# Editing a nanobody against a clan AA aspartic protease

The target is a clan AA aspartic protease from the PVC group of bacteria, possibly a single domain of it.

Target sequence: MIWGVVNARREAVVTLHLRGPDGAEISVDAVVDSGFSGSLTLPAATVTTLGLTRQSGGSAIFADGSSHSFDIFAAEVEWDGNWRTILVSAVGTETLMGMGLLVGHELRIEVVPGGEVEINPLP

Starting nanobody, numbered sequentially along the chain: QVQLQESGGGLVQPGGSLRLSCAASGSLANINIFGWYRQPPGKQREWVATINKKGETKYADSVKGRFAISRDNAKNTVYLQMNDLKPEDTAVYYCNALDMYGKSWGQGTQVTVSS

Backbone model:
């Protein structure tokens, strides 16, 4: 079960706990993005802080028609009391949580500033 | 942003109890989520307990059954009742608060469990 809040910009934000291969841990605030099918994006600075090792590369055509390359890393995320290995895209300046992390869960958002965000396991 | 002030830390014998408090002030935002974290000597900060606005709680496995988080919404205060304390519970304890403006941290209070 993961909890969060709707911020003043009407984004659903949750706190995630991440761990790199050398045991470095940080907390990050992630914006929930149901239009993103992967698990997580991270800014490059966060990837460096965690000491993540590059796994592969990718590219995407963004909404403005531009093409961007990005690296893919492996990290662990604390999820429902356990550490899960996930793939992380090193792209952009924000931390986005996608549908890949939400598989098997219900996402409930009270869409007002200060509203509750809840991510609960499905039965 | 809210201002957070922890209190209630101290020296206690193994098996003893302490109650930590964290008062939130400033900002007009409602506090959605309070949390307690701790940093043991020479280790990184680790999660202890979280409580949401509805009063639902969750705990790290290492403290489950011994610690209880609670909140008083009228006072914007969160508490951590720590029972059956062990030397492993020695740490600086931090509260945090999450609201629509983001996350805020207190300055910490020392808990030392020693015979």
């Amino acid at each position: 079960m993961i909890w969060g809040v709707v911020n003043a910009r009407r984004e659903a934000v949750v706190t995630l706990h991440l761990r790199g291969p050398d045991g470095a841990e940080i907390s990050v605030d992630a914006v929930v993005d149901s239009g993103f099918s992967g698990s997580l994006t991270l800014p490059a600075a966060t990837v460096t802080t965690l000491g993540l090792t590059r796994q592969s590369g990718g590219s995407a055509i963004f909404a403005d028609g531009s093409s961007h390359s990005f690296d893919i890393f492996a990290a662990e995320v604390e999820w429902d009391g356990n550490w899960r290995t996930i793939l992380v895209s090193a792209v952009g300046t924000e931390t986005l949580m996608g549908m890949g992390l939400l598989v098997g869960h219900e996402l409930r958002i009270e869409v007002v500033p200060g509203g509750e965000v809840e991510i609960n396991p499905l039965p | 942003q809210v201002q957070l002030q922890e209190s209630g830390g101290g020296l206690v014998q193994p098996g003893g109890s302490l109650r930590l408090s964290c008062a939130a002030s400033g900002s007009l935002a409602n506090i959605n989520i309070f949390g307690w974290y701790r940093q043991p000597p020479g280790k990184q900060r680790e999660w202890v307990a979280t409580i949401n606005k509805k009063g639902e709680t969750k705990y790290a496995d290492s403290v489950k059954g011994r610690f209880a988080i609670s909140r008083d919404n009228a006072k914007n205060t969160v508490y951590l009742q720590m029972n059956d304390l062990k030397p492993e519970d020695t740490a600086v304890y931090y509260c945090n608060a999450l609201d629509m403006y983001g996350k805020s941290w207190g300055q910490g209070t020392q808990v030392t469990v020693s015979s």

The structures and binding effects described here, however plausible, are computed predictions and not measurements.

## N32Y and I33N

My read on N32Y with I33N is a probable loss in predicted affinity. In the binder's CDR1, Asn32 rests on target Val5 and hydrogen-bonds to Glu116 and the Gly114 backbone. Tyrosine lies against target Trp3, Gly4 and Glu116 but makes neither bond. Next door, Ile33 covers target Trp3 and Gly4, whereas asparagine only grazes Trp3. Losing either the polar anchoring or the hydrophobic cover could explain the result, and the starting design remains the running best.

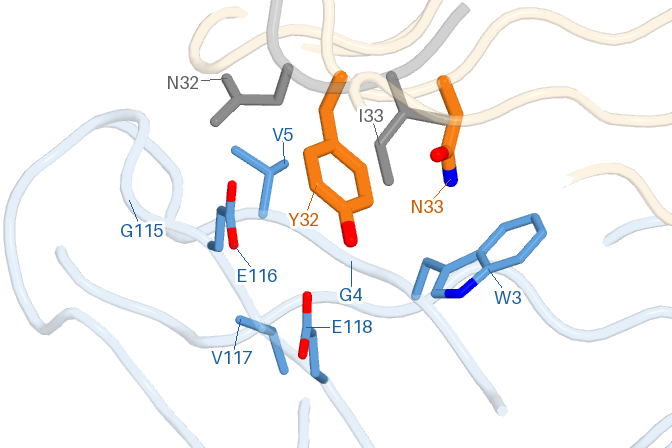
N32Y and I33N near target Trp3, Gly4, Val5 and Glu116, with old side chains gray, new ones orange and target residues blue. Here and below, any dashes link polar atoms that lie close in one sampled model; the description keeps to bonds found in a majority of the models.

## N52L and K103I

Looking at N52L with K103I, the predicted call is sharply reduced binding. The binder's Asn52, in CDR2, sits against target Trp3, while Lys103, in CDR3, hydrogen-bonds to target Thr15 and forms a salt bridge with Asp29. The mutant has no reliable pose from which to read new contacts. Isoleucine can make neither polar interaction, which may matter, though Leu52 could share the blame.

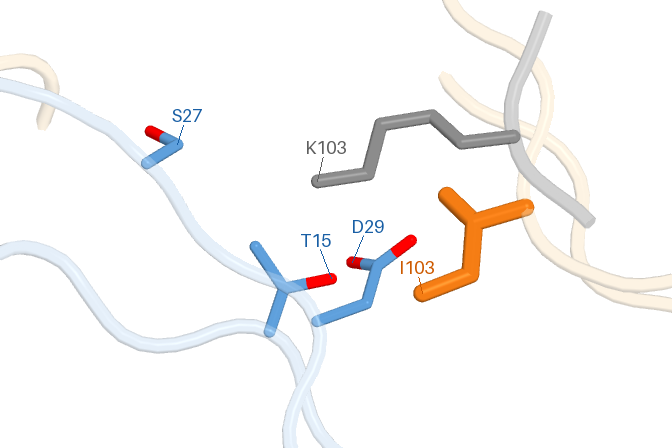
K103I beside target Thr15, Ser27 and Asp29.

## L28I and M100I

L28I with M100I appears strongly detrimental to predicted binding. Leu28 in the binder's CDR1 has no consistent target contact, but Met100 in CDR3 lies against target Asn7, Ala8, Pro113 and Gly114, with a main-chain hydrogen bond to Ala8. The mutant's placement is uncertain. I suspect that a short, β-branched isoleucine cannot follow this surface as flexible methionine does.

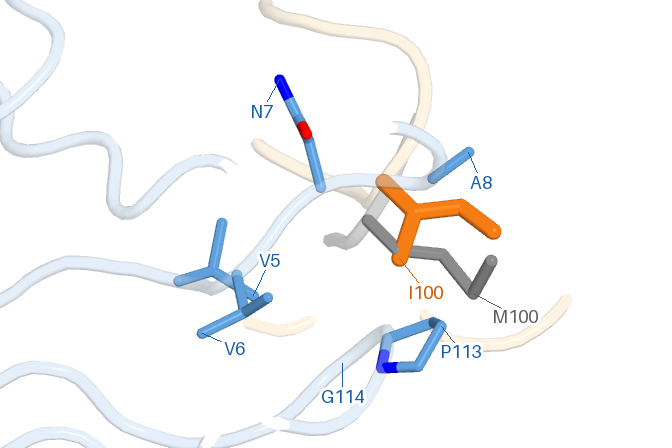
M100I among target Asn7, Ala8, Pro113 and Gly114.

## I51V and E56D

Against the running best, I51V with E56D is predicted to leave binding about unchanged. Each edit removes a carbon from a CDR2 side chain. Valine at binder position 51 brushes target Trp3 as isoleucine does, and aspartate at 56 keeps glutamate's contact with that ring, along with its charge. With nothing evidently gained, neither edit is kept.

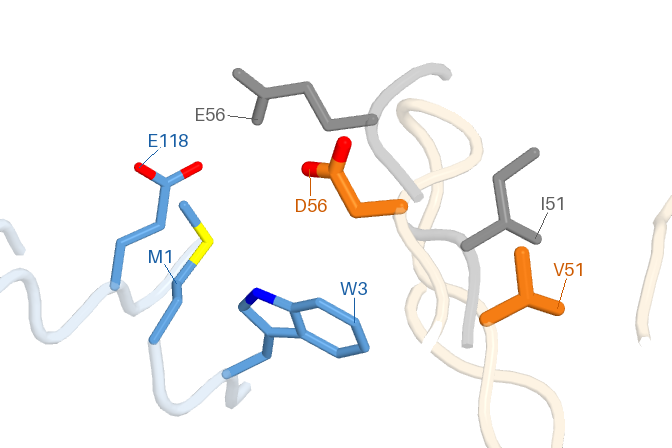
E56D and I51V with target Met1, Trp3 and Glu118.

## K54R and M100A

I read K54R with M100A as a probable loss in modelled affinity. Lys54 in the binder's CDR2 pairs with target Glu118, close to the like charge of Arg108. Arginine preserves the charge but brings a broader head group, while alanine at binder position 100 removes most of the side chain lying along target Asn7 and Pro113. No dependable pose emerges, so lost packing is only a plausible cause.

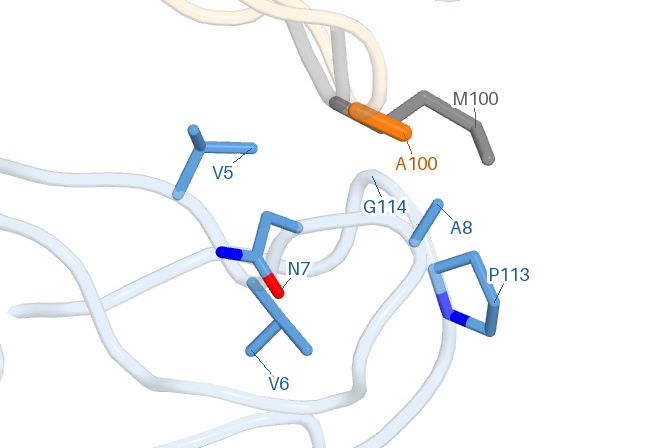
M100A with target Asn7, Ala8, Pro113 and Gly114.

## K54W and T57L

For K54W with T57L, the predicted call is much weaker binding. Tryptophan at binder position 54 cannot form lysine's salt bridge to target Glu118, and it brings a large ring to a charged patch. Thr57, also in CDR2, makes only glancing contact with target Trp3. The lost charge pair is my likelier suspect, but the mutant cannot be placed with confidence.

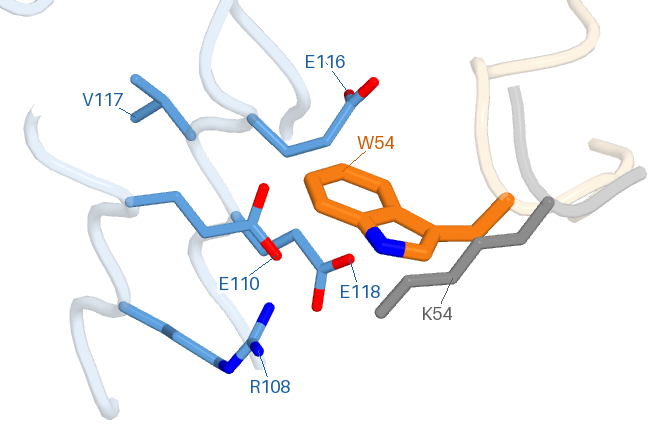
K54W laid onto the earlier design's pose, near target Arg108, Glu116 and Glu118.

## I33M and I51W

I33M with I51W appears very damaging to computed binding. The binder's Ile33 sits on target Trp3 and Gly4, with Ile51 at the fringe of Trp3. Both replacements remain hydrophobic, but methionine is longer and tryptophan far bulkier. Position 51 usually faces into a nanobody's own fold, so crowding there is conceivable. Without a trustworthy pose, the contacts cannot settle it.

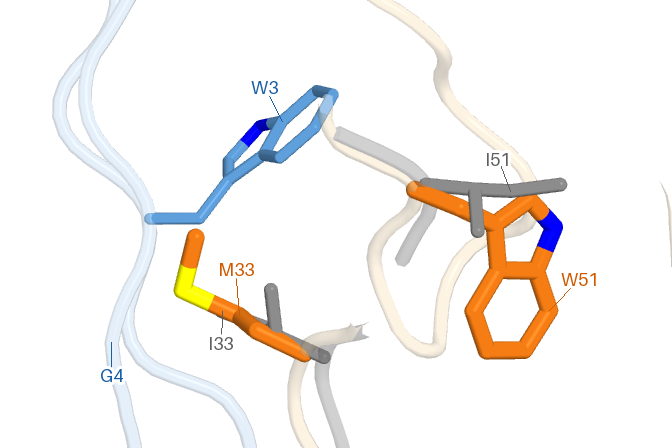
I33M and I51W laid onto the earlier design's pose, beside target Trp3 and Gly4.

## I33L and E56N

Against the running best, I33L with E56N is predicted to make a far better binder. Leucine at binder position 33 keeps the contact with target Trp3 and gives up Gly4. Asn56 stays on Trp3 too, now without a charge, and the binder's Lys103 gains a hydrogen bond to target Ser27.

These modest shifts hardly explain so large a gain. Moving the branch away from the backbone at 33 may ease the fit, or removing an acid may suit a target face rich in glutamates. Both edits carry forward into the new running best.

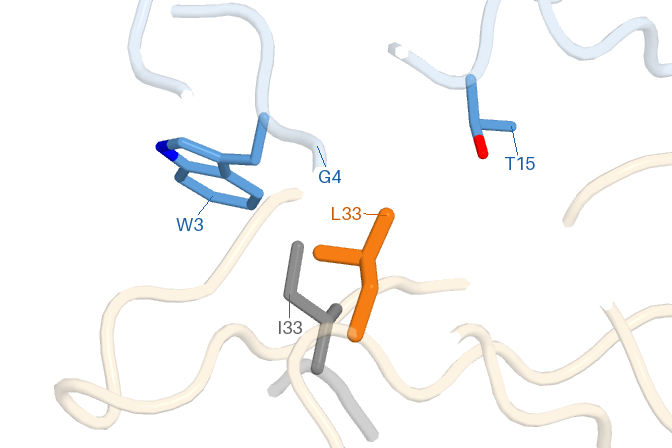
I33L beside target Trp3, Gly4 and Thr15.

## M100R and K103T

My read on M100R with K103T is a large drop in predicted affinity. Arginine puts a charge where the binder's Met100 meets an uncharged surface around target Ala8 and Pro113. Threonine cannot reproduce the salt bridge from binder Lys103 to target Asp29, and may be too short to reach Ser27. The mutant finds no convincing pose, and either CDR3 edit could be responsible.

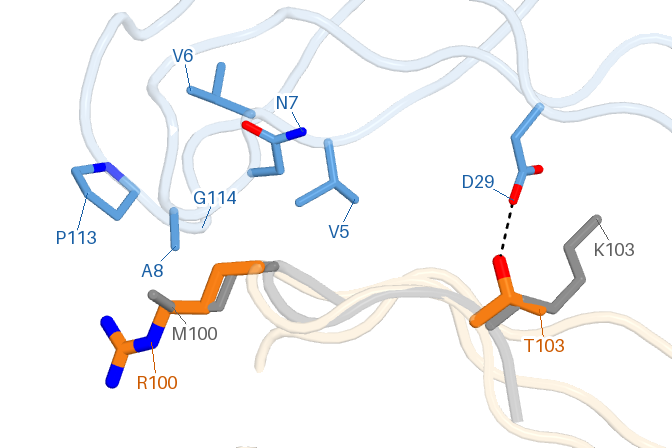
M100R and K103T with target Asn7, Ala8, Asp29, Pro113 and Gly114.

## A29S and M100R

Turning to A29S with M100R, the predicted call is reduced binding. Binder position 29, in CDR1, has no stable target contact as either residue. Arg100 retains the main-chain bond to target Ala8 and lies along Asn7, Pro113 and Gly114, but no longer packs against Ala8. The binder's Lys103 also loses its bond to target Ser27. Arginine's stem seems an imperfect substitute for methionine, and its charge finds no partner.

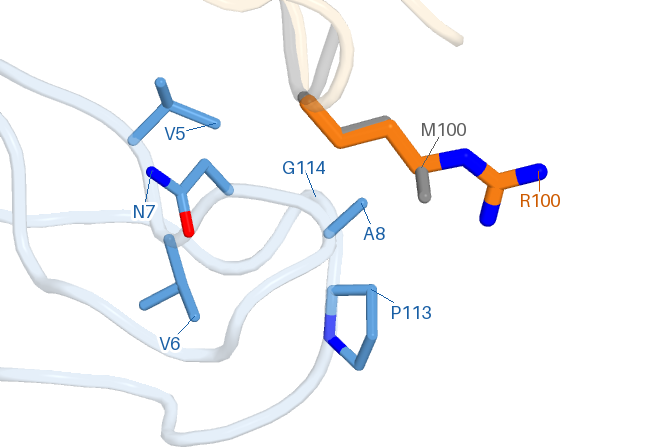
M100R against target Asn7, Ala8, Pro113 and Gly114.

## L98I and K103F

L98I with K103F appears highly detrimental to modelled binding. In the binder's CDR3, Leu98 rests on target Val5, and isoleucine shifts its branch toward the backbone. Phenylalanine at 103 offers no polar group to target Ser27 or Asp29. The pose is unreliable, but this is another hydrophobic replacement for Lys103 in a poor mutant, suggesting that the site prefers a hydrogen-bond donor.

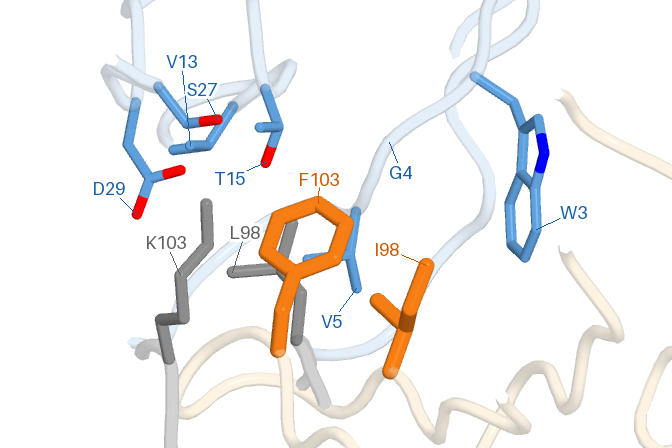
K103F and L98I near target Val5, Val13, Thr15, Ser27 and Asp29.

## N56V and M100S

Against the running best, N56V with M100S is predicted to give a much poorer binder. Valine replaces the binder's amide on target Trp3 with a branched hydrocarbon, and serine leaves little to cover the patch that Met100 occupies between target Asn7 and Pro113. There is no credible pose to inspect, though the result echoes the other mutants that shorten Met100.

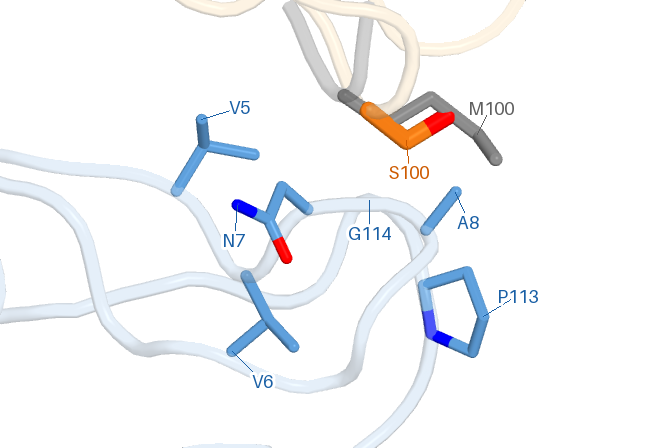
M100S near target Asn7, Ala8, Pro113 and Gly114.

## K58G and D99E

I read K58G with D99E as a probable steep loss in predicted affinity. In the running best, CDR2's Lys58 lies against target Trp3, hydrogen-bonds to the Met1 backbone and pairs with Glu78. Glycine can supply none of these side-chain interactions. Asp99, in CDR3, only skims target Val5, so I lean toward K58G as the cause, although the mutant's position is unresolved.

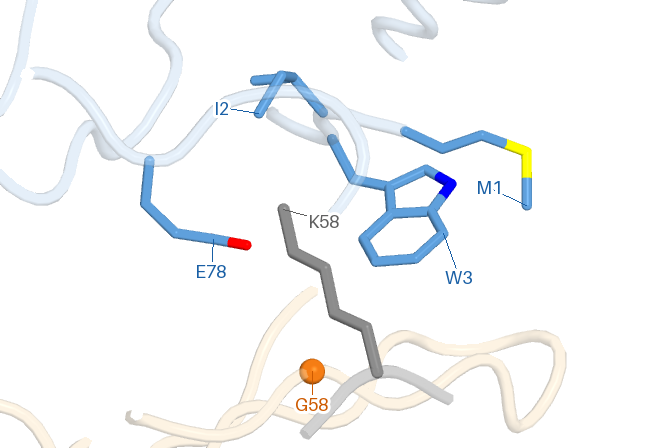
K58G with target Met1, Trp3 and Glu78.

## L33V and M100I

With L33V and M100I, the predicted call is greatly reduced binding. The binder's Val33 touches target Trp3 and Gly4, as the original isoleucine does. Ile100 keeps target Asn7 and the main-chain bond to Ala8, but loses the packing on Ala8, Pro113 and Gly114. Binder Asn32 also loses its bond to target Glu116, while Lys103 gains one to Thr15. Preserving the backbone bond at 100 is apparently insufficient, and the lost side-chain coverage may be why.

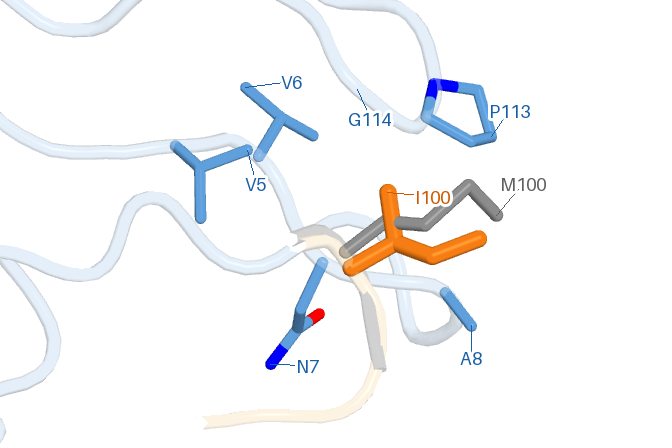
M100I beside target Asn7, Ala8, Pro113 and Gly114.

## L33P and K103T

L33P with K103T appears beneficial to predicted binding. The binder's Pro33 keeps target Trp3 and adds Thr15, and its ring may steady CDR1. Thr103 gives up lysine's bond to target Ser27 and replaces the Asp29 salt bridge with a hydrogen bond.

The neighbors rearrange as well. Binder Asn32 leaves target Val5, Gly114 and Glu116 to bond with the Gly4 backbone. Binder Lys54 picks up a salt bridge to target Glu116, and Lys58 packs against Glu78. Since K103T fares badly alongside M100R, its effect may depend on context, and neither edit can take sole credit here. Both join the running best.

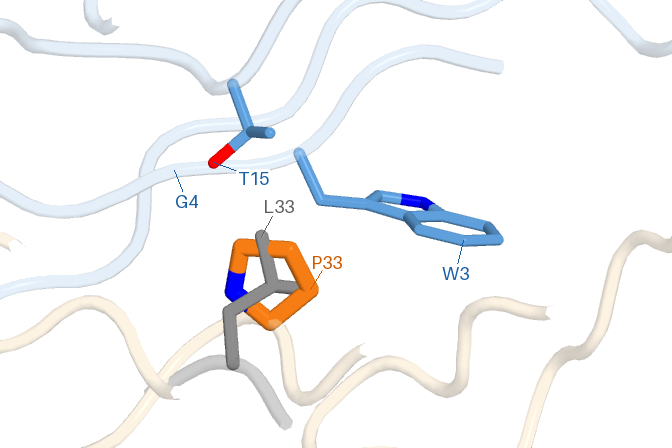
L33P beside target Trp3, Gly4 and Thr15.

## I31V and M100R

Against the running best, I31V with M100R is predicted to bind far more weakly. Ile31 in the binder's CDR1 makes no lasting target contact, while Met100 still lies on target Asn7, Ala8 and Pro113. The mutant cannot be positioned reliably. Arginine at 100 has now accompanied losses with different partner edits, which suggests that it suits this uncharged patch poorly.

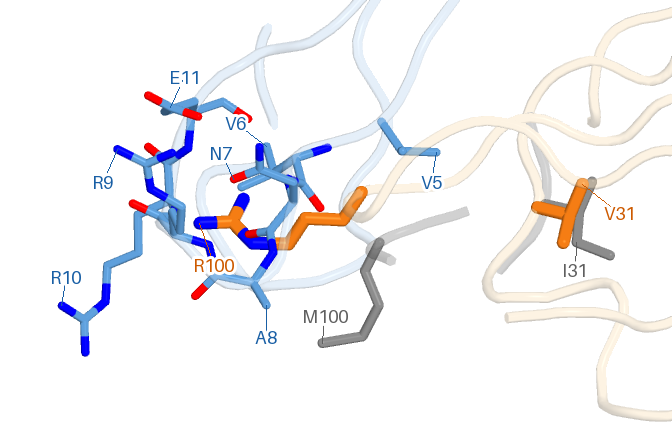
M100R and I31V laid onto the earlier design's pose, near target Val5, Asn7, Ala8 and Arg9.

## P33V and K58R

My read on P33V with K58R is a likely loss in computed affinity. The binder's Val33 keeps target Trp3 but trades Thr15 for Gly4, and Asn32 swings from the Gly4 backbone back to Val5 and Gly114. Arg58 retains lysine's interactions with target Met1 and Trp3 and the Glu78 salt bridge, but loses the packing on Glu78.

Binder Met100 regains target Gly114, while framework Tyr37 loses its hydrogen bond to His17 and its contact with Ser27. This looks like a partial reversal of the seating seen with proline.

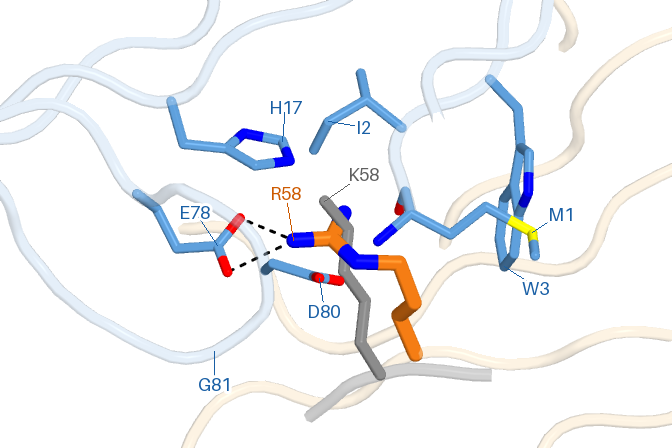
K58R with target Met1, Trp3, His17 and Glu78.

## N30L and K58R

For N30L with K58R, the predicted call is a large reduction in binding. Asn30 in the binder's CDR1 grazes target Val5 and Gly114, and leucine makes no consistent contact. Arg58 keeps target Trp3 and the Glu78 salt bridge, but loses both the Met1 bond and the Glu78 packing. Binder Pro33 slips off target Thr15, and framework Trp47 loses its backbone hydrogen bond to Glu25. Both Arg58 mutants suggest that lysine's shape matters as well as its charge.

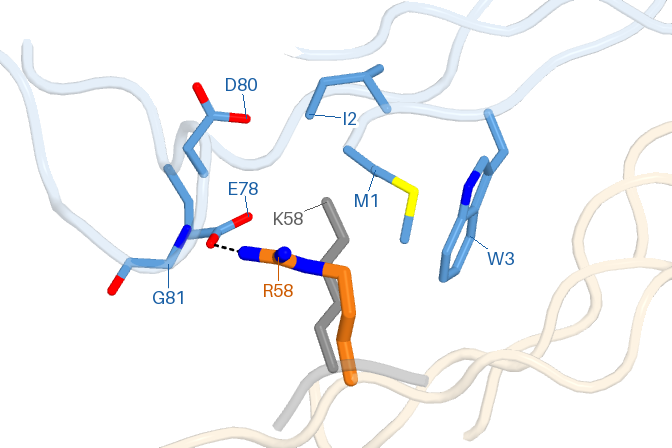
K58R beside target Met1, Trp3 and Glu78.

## N52A and L98N

N52A with L98N appears detrimental to predicted binding. The binder's Ala52 still contacts target Trp3. Leu98, however, nestles against target Gly4, Val5, Val13 and Val14, whereas asparagine merely brushes Val5, Thr15 and Asp29. A polar amide is probably a poor match for that valine-rich surface.

Binder Pro33 also loses target Thr15, and Tyr37 its bond to His17. New packing of binder Lys54 on target Glu118, and relief of the like-charge approach between binder Glu46 and target Glu25, do not make up the difference. The mutant is set aside.

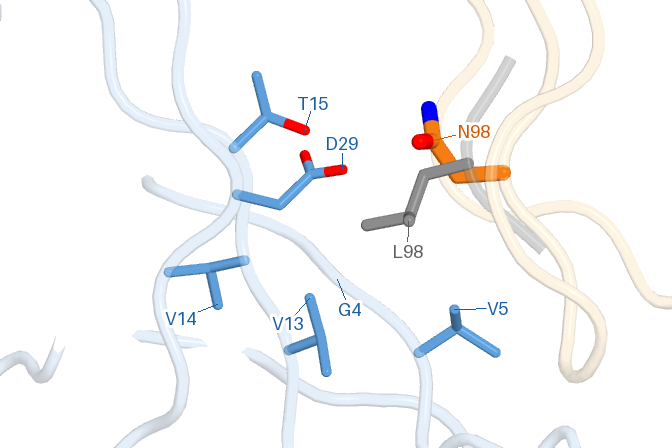
L98N among target Gly4, Val5, Val13, Val14, Thr15 and Asp29.

## The final design

The overall best is the L33P and K103T mutant, which differs from the start by I33P, E56N and K103T. It is predicted to bind far better than the starting nanobody, with a confidently modelled interface.

Final sequence: QVQLQESGGGLVQPGGSLRLSCAASGSLANINPFGWYRQPPGKQREWVATINKKGNTKYADSVKGRFAISRDNAKNTVYLQMNDLKPEDTAVYYCNALDMYGTSWGQGTQVTVSS

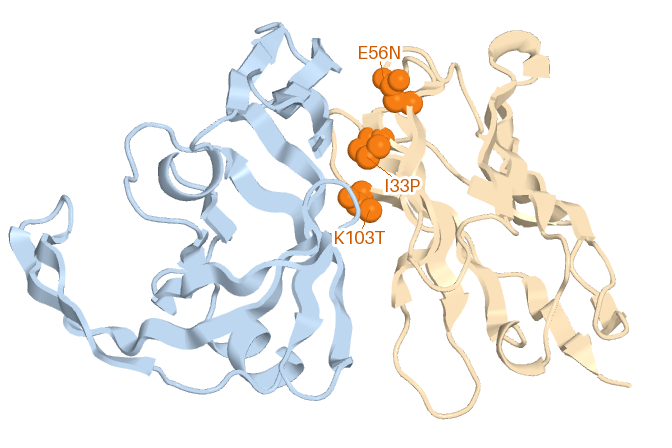
The whole final complex, with the target pale blue, the binder pale orange and side chains that differ from the start as orange spheres.

## What this target wants from a binder

The predictions favor a binder that surrounds target Trp3, here with Pro33, Thr50, Asn52, Asn56 and Lys58. Proline or leucine at 33 and neutral asparagine at 56 feature in the improved designs, while Asn32 anchors CDR1 to the target backbone. In CDR3, they favor leucine at 98 on the target's valines, unbranched methionine at 100 along Asn7, Ala8 and Pro113, and a hydrogen-bond donor at 103 facing Asp29.

They also favor lysines at binder positions 54 and 58, the first for target Glu116 and Glu118 and the second for Glu78 and the Met1 backbone. Framework Tyr37 and Trp47 extend the interface over target His17.

The changes to avoid are short, branched or charged replacements for Met100, hydrophobic residues at 103, valine or asparagine at 33, and replacing Leu98 or either CDR2 lysine at 54 and 58, even conservatively. Because every mutant carries a pair of edits, these preferences are inferences, firmest where the same pattern recurs with different partners.